Stepwise mutation of a nanobody against a LuxR-family transcriptional regulator from Spirosoma

The target was a transcriptional regulator of the LuxR family from Spirosoma, of which the sequence used may be a single domain: MQPDLSILSLQQKDIMRLLAKGLTDAAIATRLSLSVAVVLAHKQQMVDKLGLTDMAELTRISANVYL
The binder was a nanobody, and its starting sequence served as the first reference: QVQLVESGGGLVQAGGSLRLSCAVSGRISSIAVMGWFRQAPGKEREFVAGISWRDDSTYVADSAKGRFTISRDNAKNSVYLQMDSLKPEDTALYYCAAFVPRPGRSTGGTTHEAYWGQGTQVTVSS

Backbone model:
């Protein structure tokens, strides 16, 4: 089942792809030249936009979408 | 568990200042990042500022750069958002958030749990 990715920003989609690859939040922050605080802010916004329960669910859905 | 209580909101004229406080209790040593978010009516919740618990490095969103400052007081277990040069566009419900790494995970990835306060209203009149 595919979530509606059109409501995500390009940077949020980049984060989602890296979550699917299993990167830690710190590694995502380094890869995208962001602070960990900013990465966590984006993940929380994606949780809100997609109607998810928590960040663990976001990681699971990311893997389903991009694997 | 982590509990967060915001305070310091109110009504202020444009150009004025407010200081928001977030009292933190519970398993404080577990926190990786604290932040402030805001949500105006009909809009999505947006990031305002964050502080790393490890090294006190901070980040402020572009919309608030040069006007807002995030800080912490370890003795009081509190995080503050100093808001200067307020604009009507800053009107929103402001939330404090704590991001805690999930304990017990042994996979290659990490994730965080988000804990939220109840929010404190900031209203900036023209």
């Amino acid at each position: 089942m595919q979530p509606d990715l059109s409501i995500l920003s390009l940077q949020q989609k980049d984060i989602m792809r890296l979550l699917a690859k299993g990167l830690t939040d710190a590694a995502i922050a380094t890869r995208l030249s962001l602070s960990v605080a900013v990465v966590l802010a984006h993940k929380q916004q994606m949780v809100d936009k997609l109607g998810l329960t928590d960040m663990a669910e976001l990681t699971r859905i990311s893997a389903n979408v991009y694997l | 568990q982590v509990q967060l209580v915001e305070s310091g909101g109110g009504l202020v004229q444009a150009g004025g200042s407010l200081r928001l406080s977030c009292a933190v209790s519970g398993r404080i040593s577990s926190i990786a990042v604290m932040g402030w978010f805001r949500q105006a009516p009909g809009k999505e919740r947006e990031f305002v500022a964050g502080i790393s618990w490890r090294d006190d490095s901070t980040y402020v969103a572009d919309s608030a750069k040069g006007r807002f400052t995030i800080s912490r007081d370890n003795a009081k277990n509190s995080v503050y958002l100093q808001m200067d040069s307020l604009k009507p566009e800053d009107t929103a419900l402001y939330y404090c958030a704590a991001f805690v790494p999930r304990p017990g995970r042994s996979t290659g990835g990490t994730t965080h749990e988000a804990y939220w306060g109840q929010g404190t209203q900031v209203t900036v009149s023209s």
All structures and all changes in binding described here were computed, the latter from a structure prediction model's own score for the interface, and none was measured.

1. With Gly108→Ile, Thr110→His and Thr111→Pro, all in CDR3, the binder was predicted to hold the target less firmly. In the reference, these three residues made only light contacts: Gly108 with Gly22 and Thr24 of the target, Thr110 with Thr24, Asp25 and Lys43, and Thr111 with Asp25, Lys43, Met55 and Ala56. The model gave no reliable placement for the triple variant, so its new contacts could not be read. Two larger side chains and a proline may have been hard to fit into this stretch of the loop, but the three effects could not be separated. The reference was kept.

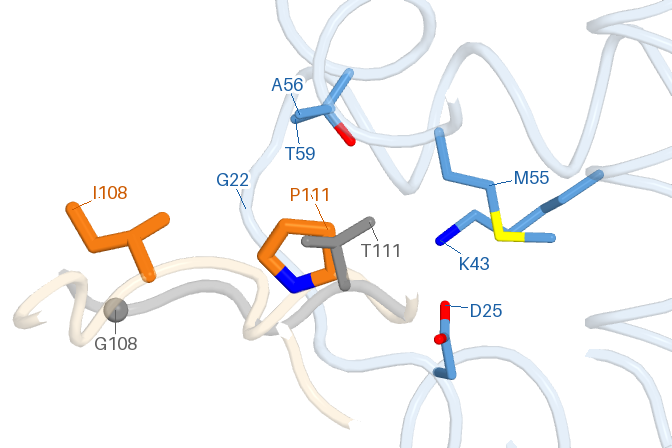
Close-up of Thr111→Pro and Gly108→Ile, with the old side chains in gray, the new ones in orange and the target's residues, among them Asp25, Lys43, Met55 and Ala56, in blue. Each close-up shows one of several predicted models, with close polar atoms joined by dashes; the text goes by what most predictions agree on, which may be fewer bonds.

2. The binder was next changed by Phe99→Ile, Thr111→Asp and His112→Tyr, again all in CDR3, and the predicted consequence for binding was impairment. Phe99 had lain against Leu40, Gln44 and Met55 of the target, while His112 had hydrogen-bonded to Asp25 and rested on Asp25 and Leu40. Thr111 had made light contacts only. The variant had no dependable modelled pose. One possible reason is that the new aspartate brought a negative charge towards the target's Asp25, but the result belongs to the three mutations together. The reference stood.

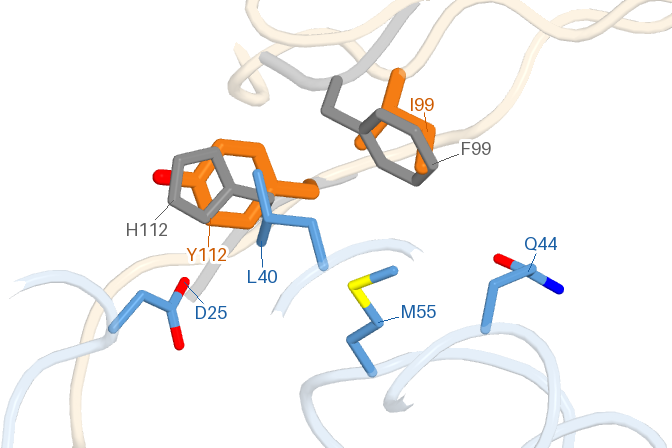
Close-up of His112→Tyr and Phe99→Ile, with the target's Asp25, Leu40, Gln44 and Met55.

3. Probably, Phe99→Ser left the binder holding the target far less tightly, according to the prediction. This was a single mutation in CDR3, so the loss could be assigned to it. The phenylalanine had covered Leu40, Gln44 and Met55 of the target, and the model found no trustworthy position for the serine variant. The likely reason is that serine is small and polar, and so a poor substitute for a large aromatic ring against Leu40 and Met55. The reference remained unchanged.

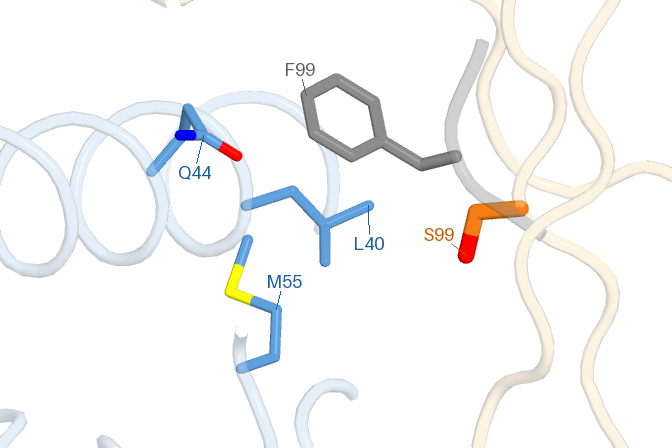
Close-up of Phe99→Ser, with the target's Leu40, Gln44 and Met55.

4. The entry for Gly104→Asp, in CDR3, listed its predicted effect on binding as favorable. Gly104 had made no steady contact with the target. Asp104 brushed against Ala56 and Thr59, while a salt bridge between the binder's Arg102 and the target's Asp54 disappeared. Contacts this slight, set against a lost salt bridge, did not explain the gain. The variant became the new reference, and Asp104 was carried forward.

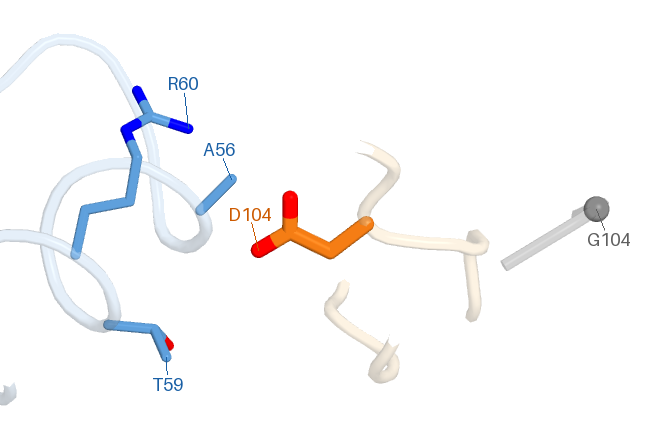
Close-up of Gly104→Asp, with the old binder laid onto the new pose and the target's Ala56, Thr59 and Arg60 drawn.

5. With Phe99→Val in CDR3, the binder was predicted to hold the target far less firmly. As before, Phe99 had been in contact with Leu40, Gln44 and Met55 of the target, and the variant could not be placed with any assurance. Valine is hydrophobic, unlike serine, so lost hydrophobicity alone would not account for both results. Both residues are much smaller than phenylalanine, and the shared loss of bulk is the simpler inference. The reference was retained.

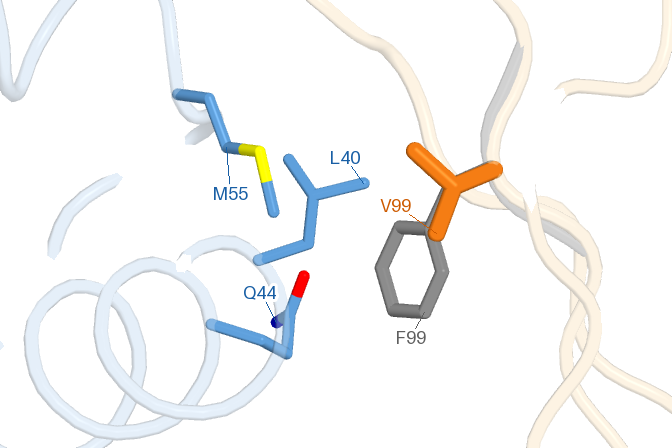
Close-up of Phe99→Val, with the variant laid onto the earlier design's pose and the target's Leu40, Gln44 and Met55 drawn.

6. The binder was then changed by Ile51→Thr in CDR2 and Ala114→Met in CDR3, and the predicted consequence for binding was impairment. Ile51 had touched the target's Ala37 lightly, and Thr51 had no lasting contact. Met114, in contrast, rested on Gln44 and Met55, where Ala114 had only grazed Gln44. At the same time, Phe99 lost its contact with Gln44. The longer methionine may have taken space that the phenylalanine had used, although the mutation in CDR2 could equally have contributed. Neither mutation was kept.

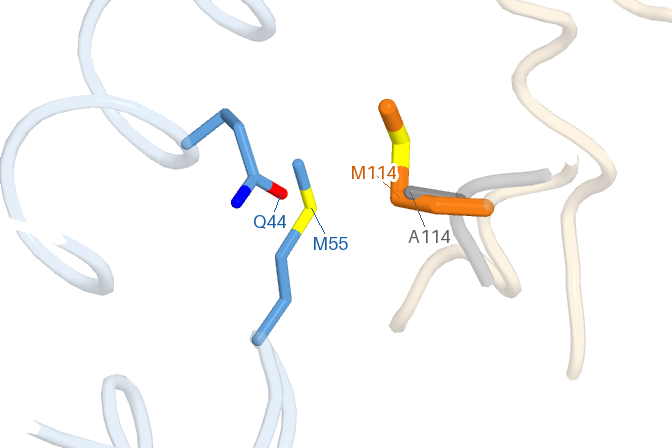
Close-up of Ala114→Met, with the target's Gln44 and Met55.

7. Probably, Thr111→Ser in CDR3 left the binder holding the target less tightly, as far as the model could tell. In the reference, the side chain of Thr111 had hydrogen-bonded to the backbone of the target's Ala56 and had also lain against that residue. Ser111 kept a hydroxyl group, but only a faint contact with Ala56 remained and the hydrogen bond was gone. The inference is that the methyl group of threonine, the one part that serine lacks, helped to hold the side chain against Ala56. The reference was unchanged.

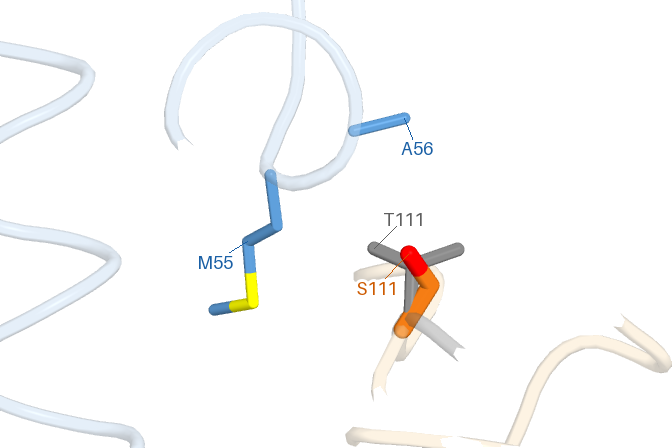
Close-up of Thr111→Ser, with the target's Met55 and Ala56.

8. The entry for Tyr59→Phe in CDR2 together with Thr111→Ala in CDR3 listed the predicted effect on binding as unfavorable. Tyr59 had been in contact with Ser35 and Val38 of the target, and Phe59 kept only Val38. Ala111 lost both the hydrogen bond to the backbone of Ala56 and the contact with that residue. Alanine has no hydroxyl group with which to form such a bond, which probably contributed to the loss. The pair was tested together, however, and the share of each remained open. The reference was kept.

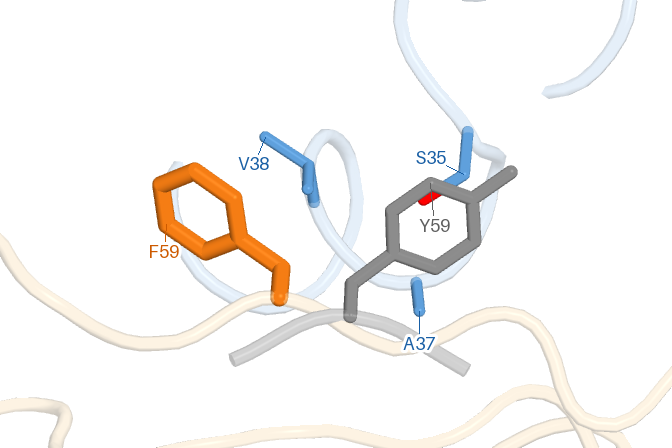
Close-up of Tyr59→Phe, with the target's Ser35, Ala37 and Val38.

9. With Tyr59→His in CDR2, the binder was predicted to hold the target about as firmly as before. His59 still rested on the target's Val38 but no longer met Ser35, the same change in contacts as that seen with phenylalanine. Because this variant was tested alone, it suggested that the contact with Ser35 counted for little, and that another ring could serve against Val38. With no gain predicted, the reference kept its tyrosine.

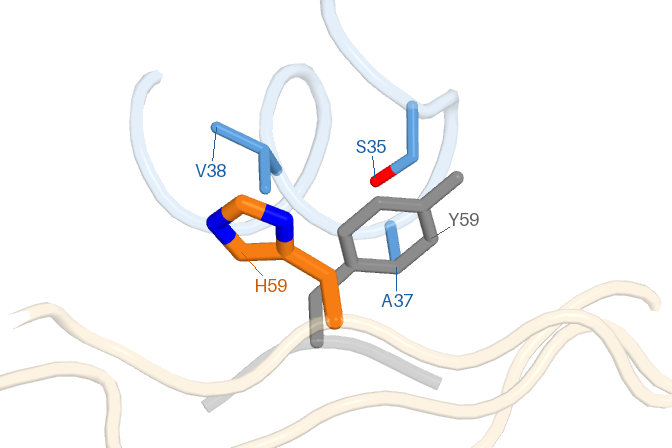
Close-up of Tyr59→His, with the target's Ser35, Ala37 and Val38.

10. The binder was changed by His112→Ile in CDR3, and the predicted consequence for binding was impairment. His112 had hydrogen-bonded to Asp25 of the target while resting on Asp25 and Leu40. Ile112 kept Leu40 and added Met55, but lost Asp25 altogether. An aliphatic side chain cannot hydrogen-bond to an acidic residue, and the extra hydrophobic contact apparently did not compensate. His112 was retained in the reference.

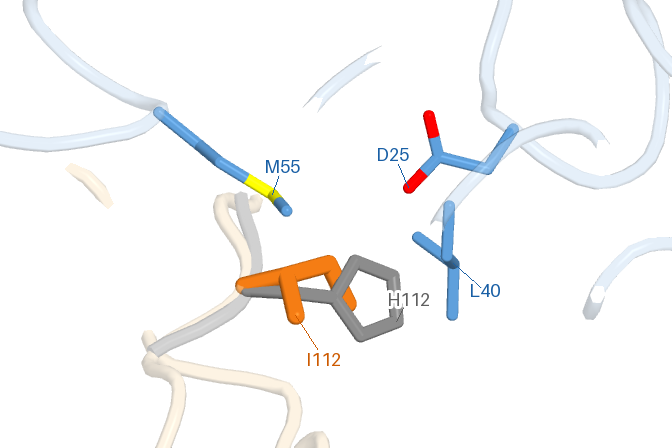
Close-up of His112→Ile, with the target's Asp25, Leu40 and Met55.

11. Probably, His112→Val left the binder holding the target far less tightly, again by prediction only. The starting contacts were those just described, with Asp25 and Leu40, but this time the model offered no pose that could be relied on. Like isoleucine, valine cannot replace the hydrogen bond to Asp25, and it is also smaller, which may explain why the predicted loss was greater. The reference was not altered.

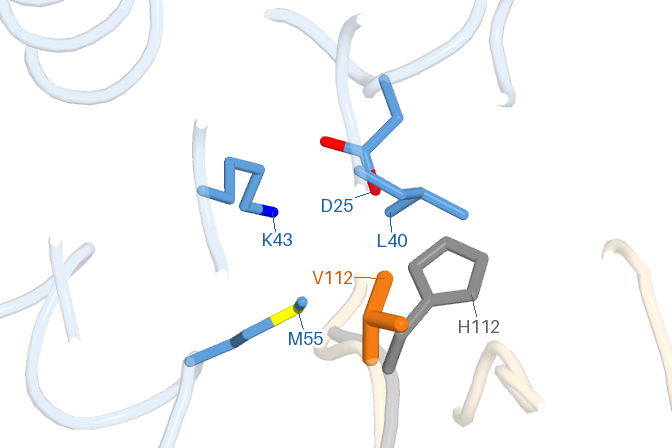
Close-up of His112→Val, with the variant laid onto the earlier design's pose and the target's Asp25, Leu40, Lys43 and Met55 drawn.

12. The entry for Ser52→Val, in CDR2, listed its predicted effect on binding as favorable. Ser52 had made no steady contact with the target, whereas Val52 lay against the target's Val36. The probable reason is simple: a hydrophobic side chain had replaced a polar one beside a hydrophobic residue. The variant became the reference, which now carried Val52 as well as Asp104.

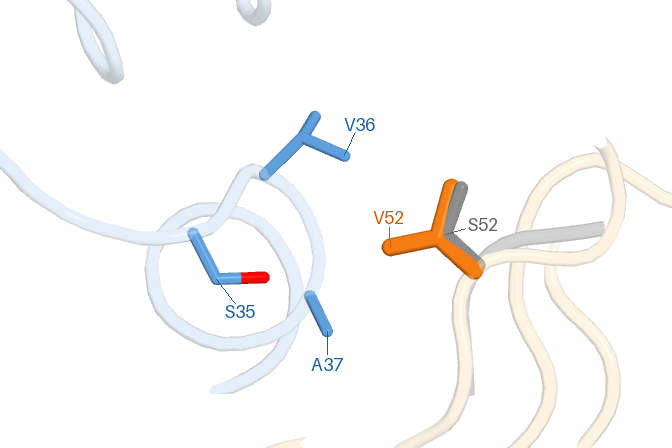
Close-up of Ser52→Val, with the target's Ser35, Val36 and Ala37.

13. With Tyr59→Leu in CDR2 and Asp104→Val in CDR3, the binder was predicted to hold the target far less firmly. Leu59 preserved the contact with Val38 of the target. Asp104, which by then had rested on Ala56, was replaced by a valine without any steady contact. Two further contacts also vanished, that of Phe37 with Ala41 and that of Ser106 with Arg60. The losses near position 104 point towards the aspartate, whose negative charge may suit the neighborhood of Arg60, but the double variant could not prove it. Both original residues stayed in the reference.

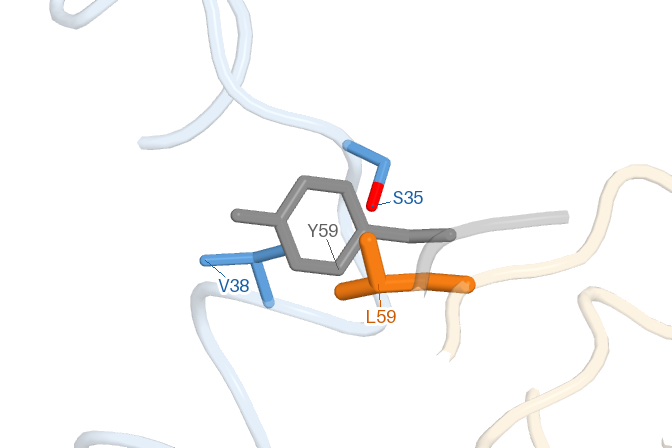
Close-up of Tyr59→Leu, with the target's Ser35 and Val38.

14. The binder was changed by Arg102→Val and Glu113→Lys, both in CDR3, and the predicted consequence for binding was enhancement. Neither position had a steady contact with the target before the mutations, and neither gained one afterwards. The contacts therefore did not explain the improvement, nor did they show which mutation was responsible. Val102 and Lys113 were both carried into the new reference.

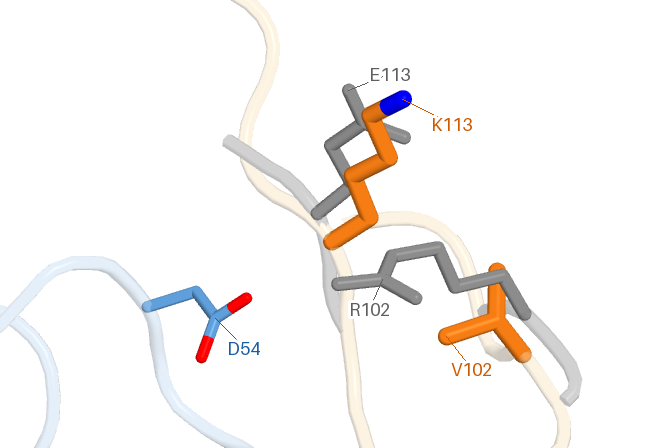
Close-up of Arg102→Val and Glu113→Lys, with the target's Asp54.

15. Probably, Pro103→Arg, Gly109→Val and Thr110→Pro left the binder holding the target more tightly, in the model's estimate. All three lie in CDR3. Arg103 made no steady contact, Val109 touched Thr59 of the target lightly, and Pro110 kept the light contact with Thr24 that Thr110 had made. The clearer changes were at unmutated neighbors: Asp104 formed a salt bridge with the target's Arg60, and Thr107 came to rest on Arg60 while Ser106 left it. The new pairing of opposite charges may have helped, but no single mutation could be credited. All three entered the reference.

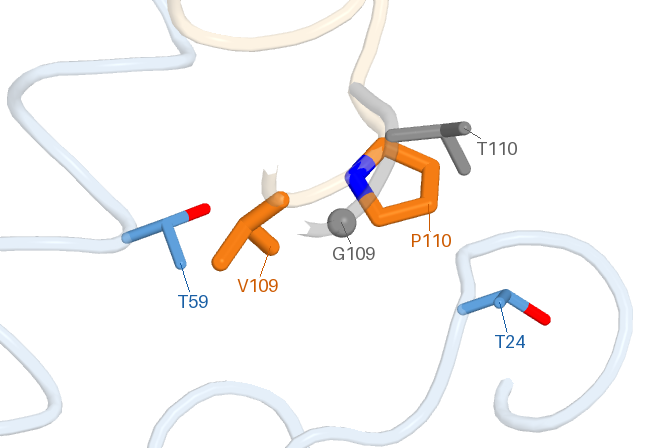
Close-up of Thr110→Pro and Gly109→Val, with the target's Thr24 and Thr59.

16. The entry for Thr107→Lys, in CDR3, listed its predicted effect on binding as unfavorable. Thr107 had lain against the target's Arg60, and Lys107 made no steady contact. Lysine and arginine are both positively charged, so repulsion between them is the likely reason. Thr107 was kept in the reference.

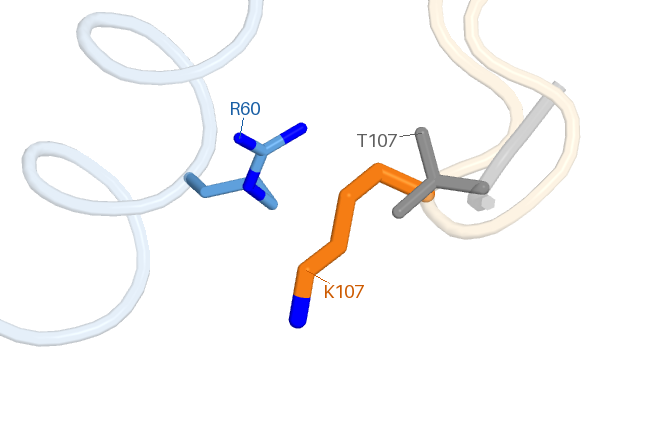
Close-up of Thr107→Lys, with the target's Arg60.

17. With Gly50→Ser and Tyr59→Arg in CDR2 and His112→Asp in CDR3, the binder was predicted to hold the target far less firmly. Ser50 kept a light contact with the target's Ala37, and Arg59 stayed against Val38. Asp112 lost the hydrogen bond to Asp25 and left two negative charges close together, which probably weighed against it. It did gain a salt bridge with Lys43 and contacts with Leu40 and Met55, and Thr111 formed hydrogen bonds to the backbones of Met55 and Ala56. Against these stood the loss of contacts from Val52 to Val36 and from Phe99 to Gln44, and of the hydrogen bond from Thr111 to Lys43. None of the three mutations was adopted, and their separate effects remained unknown.

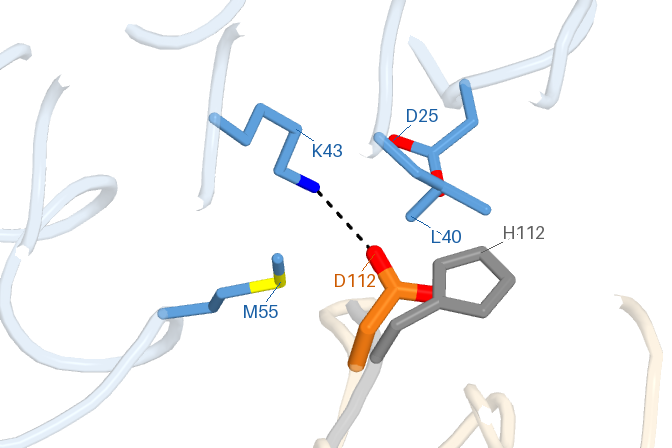
Close-up of His112→Asp, with the target's Asp25, Leu40, Lys43 and Met55.

18. The binder was changed by Pro110→Lys in CDR3, and the prediction showed no net effect on binding. The light contact between Pro110 and the target's Thr24 was lost, as was the contact between Phe99 and Gln44. A contact so slight probably contributed little, and nothing here suggested that proline was needed at this position. The reference kept Pro110.

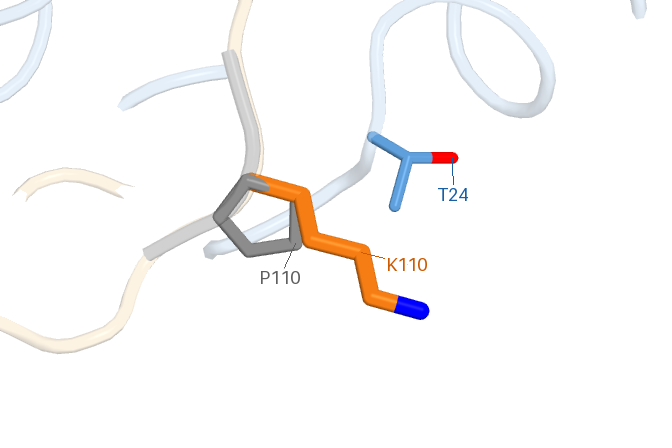
Close-up of Pro110→Lys, with the target's Thr24.

19. Probably, Ala114→Gly in CDR3 left the binder holding the target about as tightly as before, on the model's reckoning. Ala114 had only grazed Gln44 of the target, and Gly114 did not reach it. Phe99 again lost its contact with Gln44, as it had in the preceding variant, without a predicted cost. This suggests that Phe99 owes its importance more to Leu40 and Met55 than to Gln44. The mutation was not adopted.

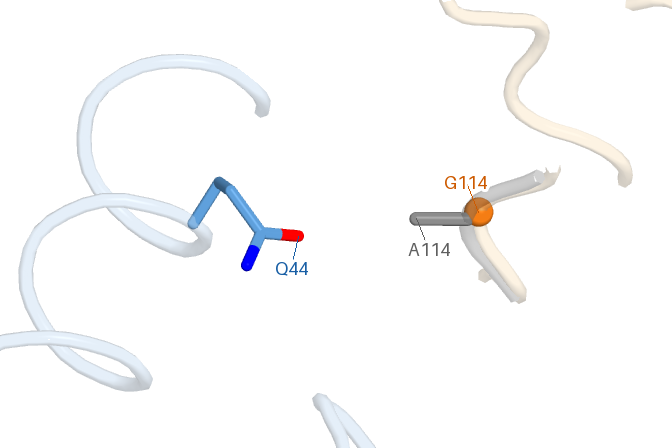
Close-up of Ala114→Gly, with the target's Gln44.

The last reference was thus the best design overall, and it was predicted to bind far better than the starting nanobody. It combined Ser52→Val, Arg102→Val, Pro103→Arg, Gly104→Asp, Gly109→Val, Thr110→Pro and Glu113→Lys: QVQLVESGGGLVQAGGSLRLSCAVSGRISSIAVMGWFRQAPGKEREFVAGIVWRDDSTYVADSAKGRFTISRDNAKNSVYLQMDSLKPEDTALYYCAAFVPVRDRSTGVPTHKAYWGQGTQVTVSS

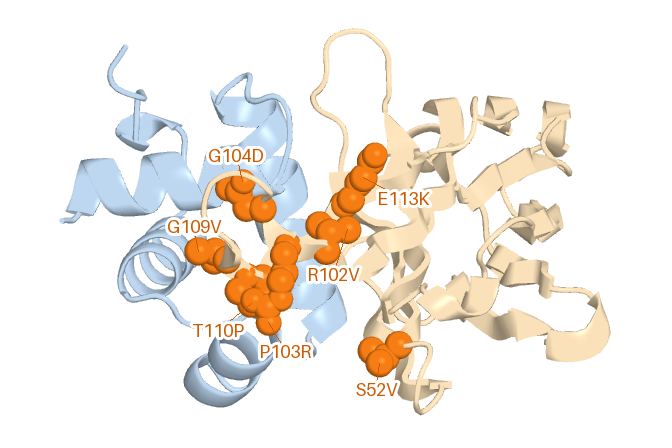
The whole final complex, with the target in pale blue, the binder in pale orange and the side chains that differ from the start as orange spheres.

What this target wants from a binder, so far as the predictions go, is first a large aromatic side chain at position 99, set against the target's Leu40 and Met55. Serine and valine, each tested alone, were strongly disfavored there, and isoleucine fared no better in company with other mutations. Position 112 favors histidine, which can hydrogen-bond to Asp25 while resting on Leu40. Isoleucine and valine both lost ground, and tyrosine and aspartate appeared only in combinations that did too.

Position 111 favors threonine, whose hydroxyl and methyl groups both seem useful beside Ala56. Serine alone was worse, and alanine, aspartate and proline occurred only in weaker combinations. Position 104 favors aspartate over glycine, and its later salt bridge with Arg60 offers a plausible reason, though not one visible when the mutation was first made. Near the same arginine, position 107 is better left as threonine than given a positive charge. In CDR2, position 52 favors a small hydrophobic side chain against Val36, while position 59 accepts histidine as readily as tyrosine against Val38.

The predictions advise against shrinking Phe99, removing the hydrogen-bonding group at position 112 and placing a lysine beside Arg60. They also give reason for caution about negative charge near Asp25, although that was seen only among other changes. Positions 110 and 114 look more tolerant, since lysine at the first and glycine at the second changed little. The benefits that came with mutations at 102, 103, 109, 110 and 113 belong to groups, and would need single variants to be assigned. The framework contacts, including the salt bridge from the binder's Arg45 to the target's Asp48, were never mutated, so their importance remains an open question.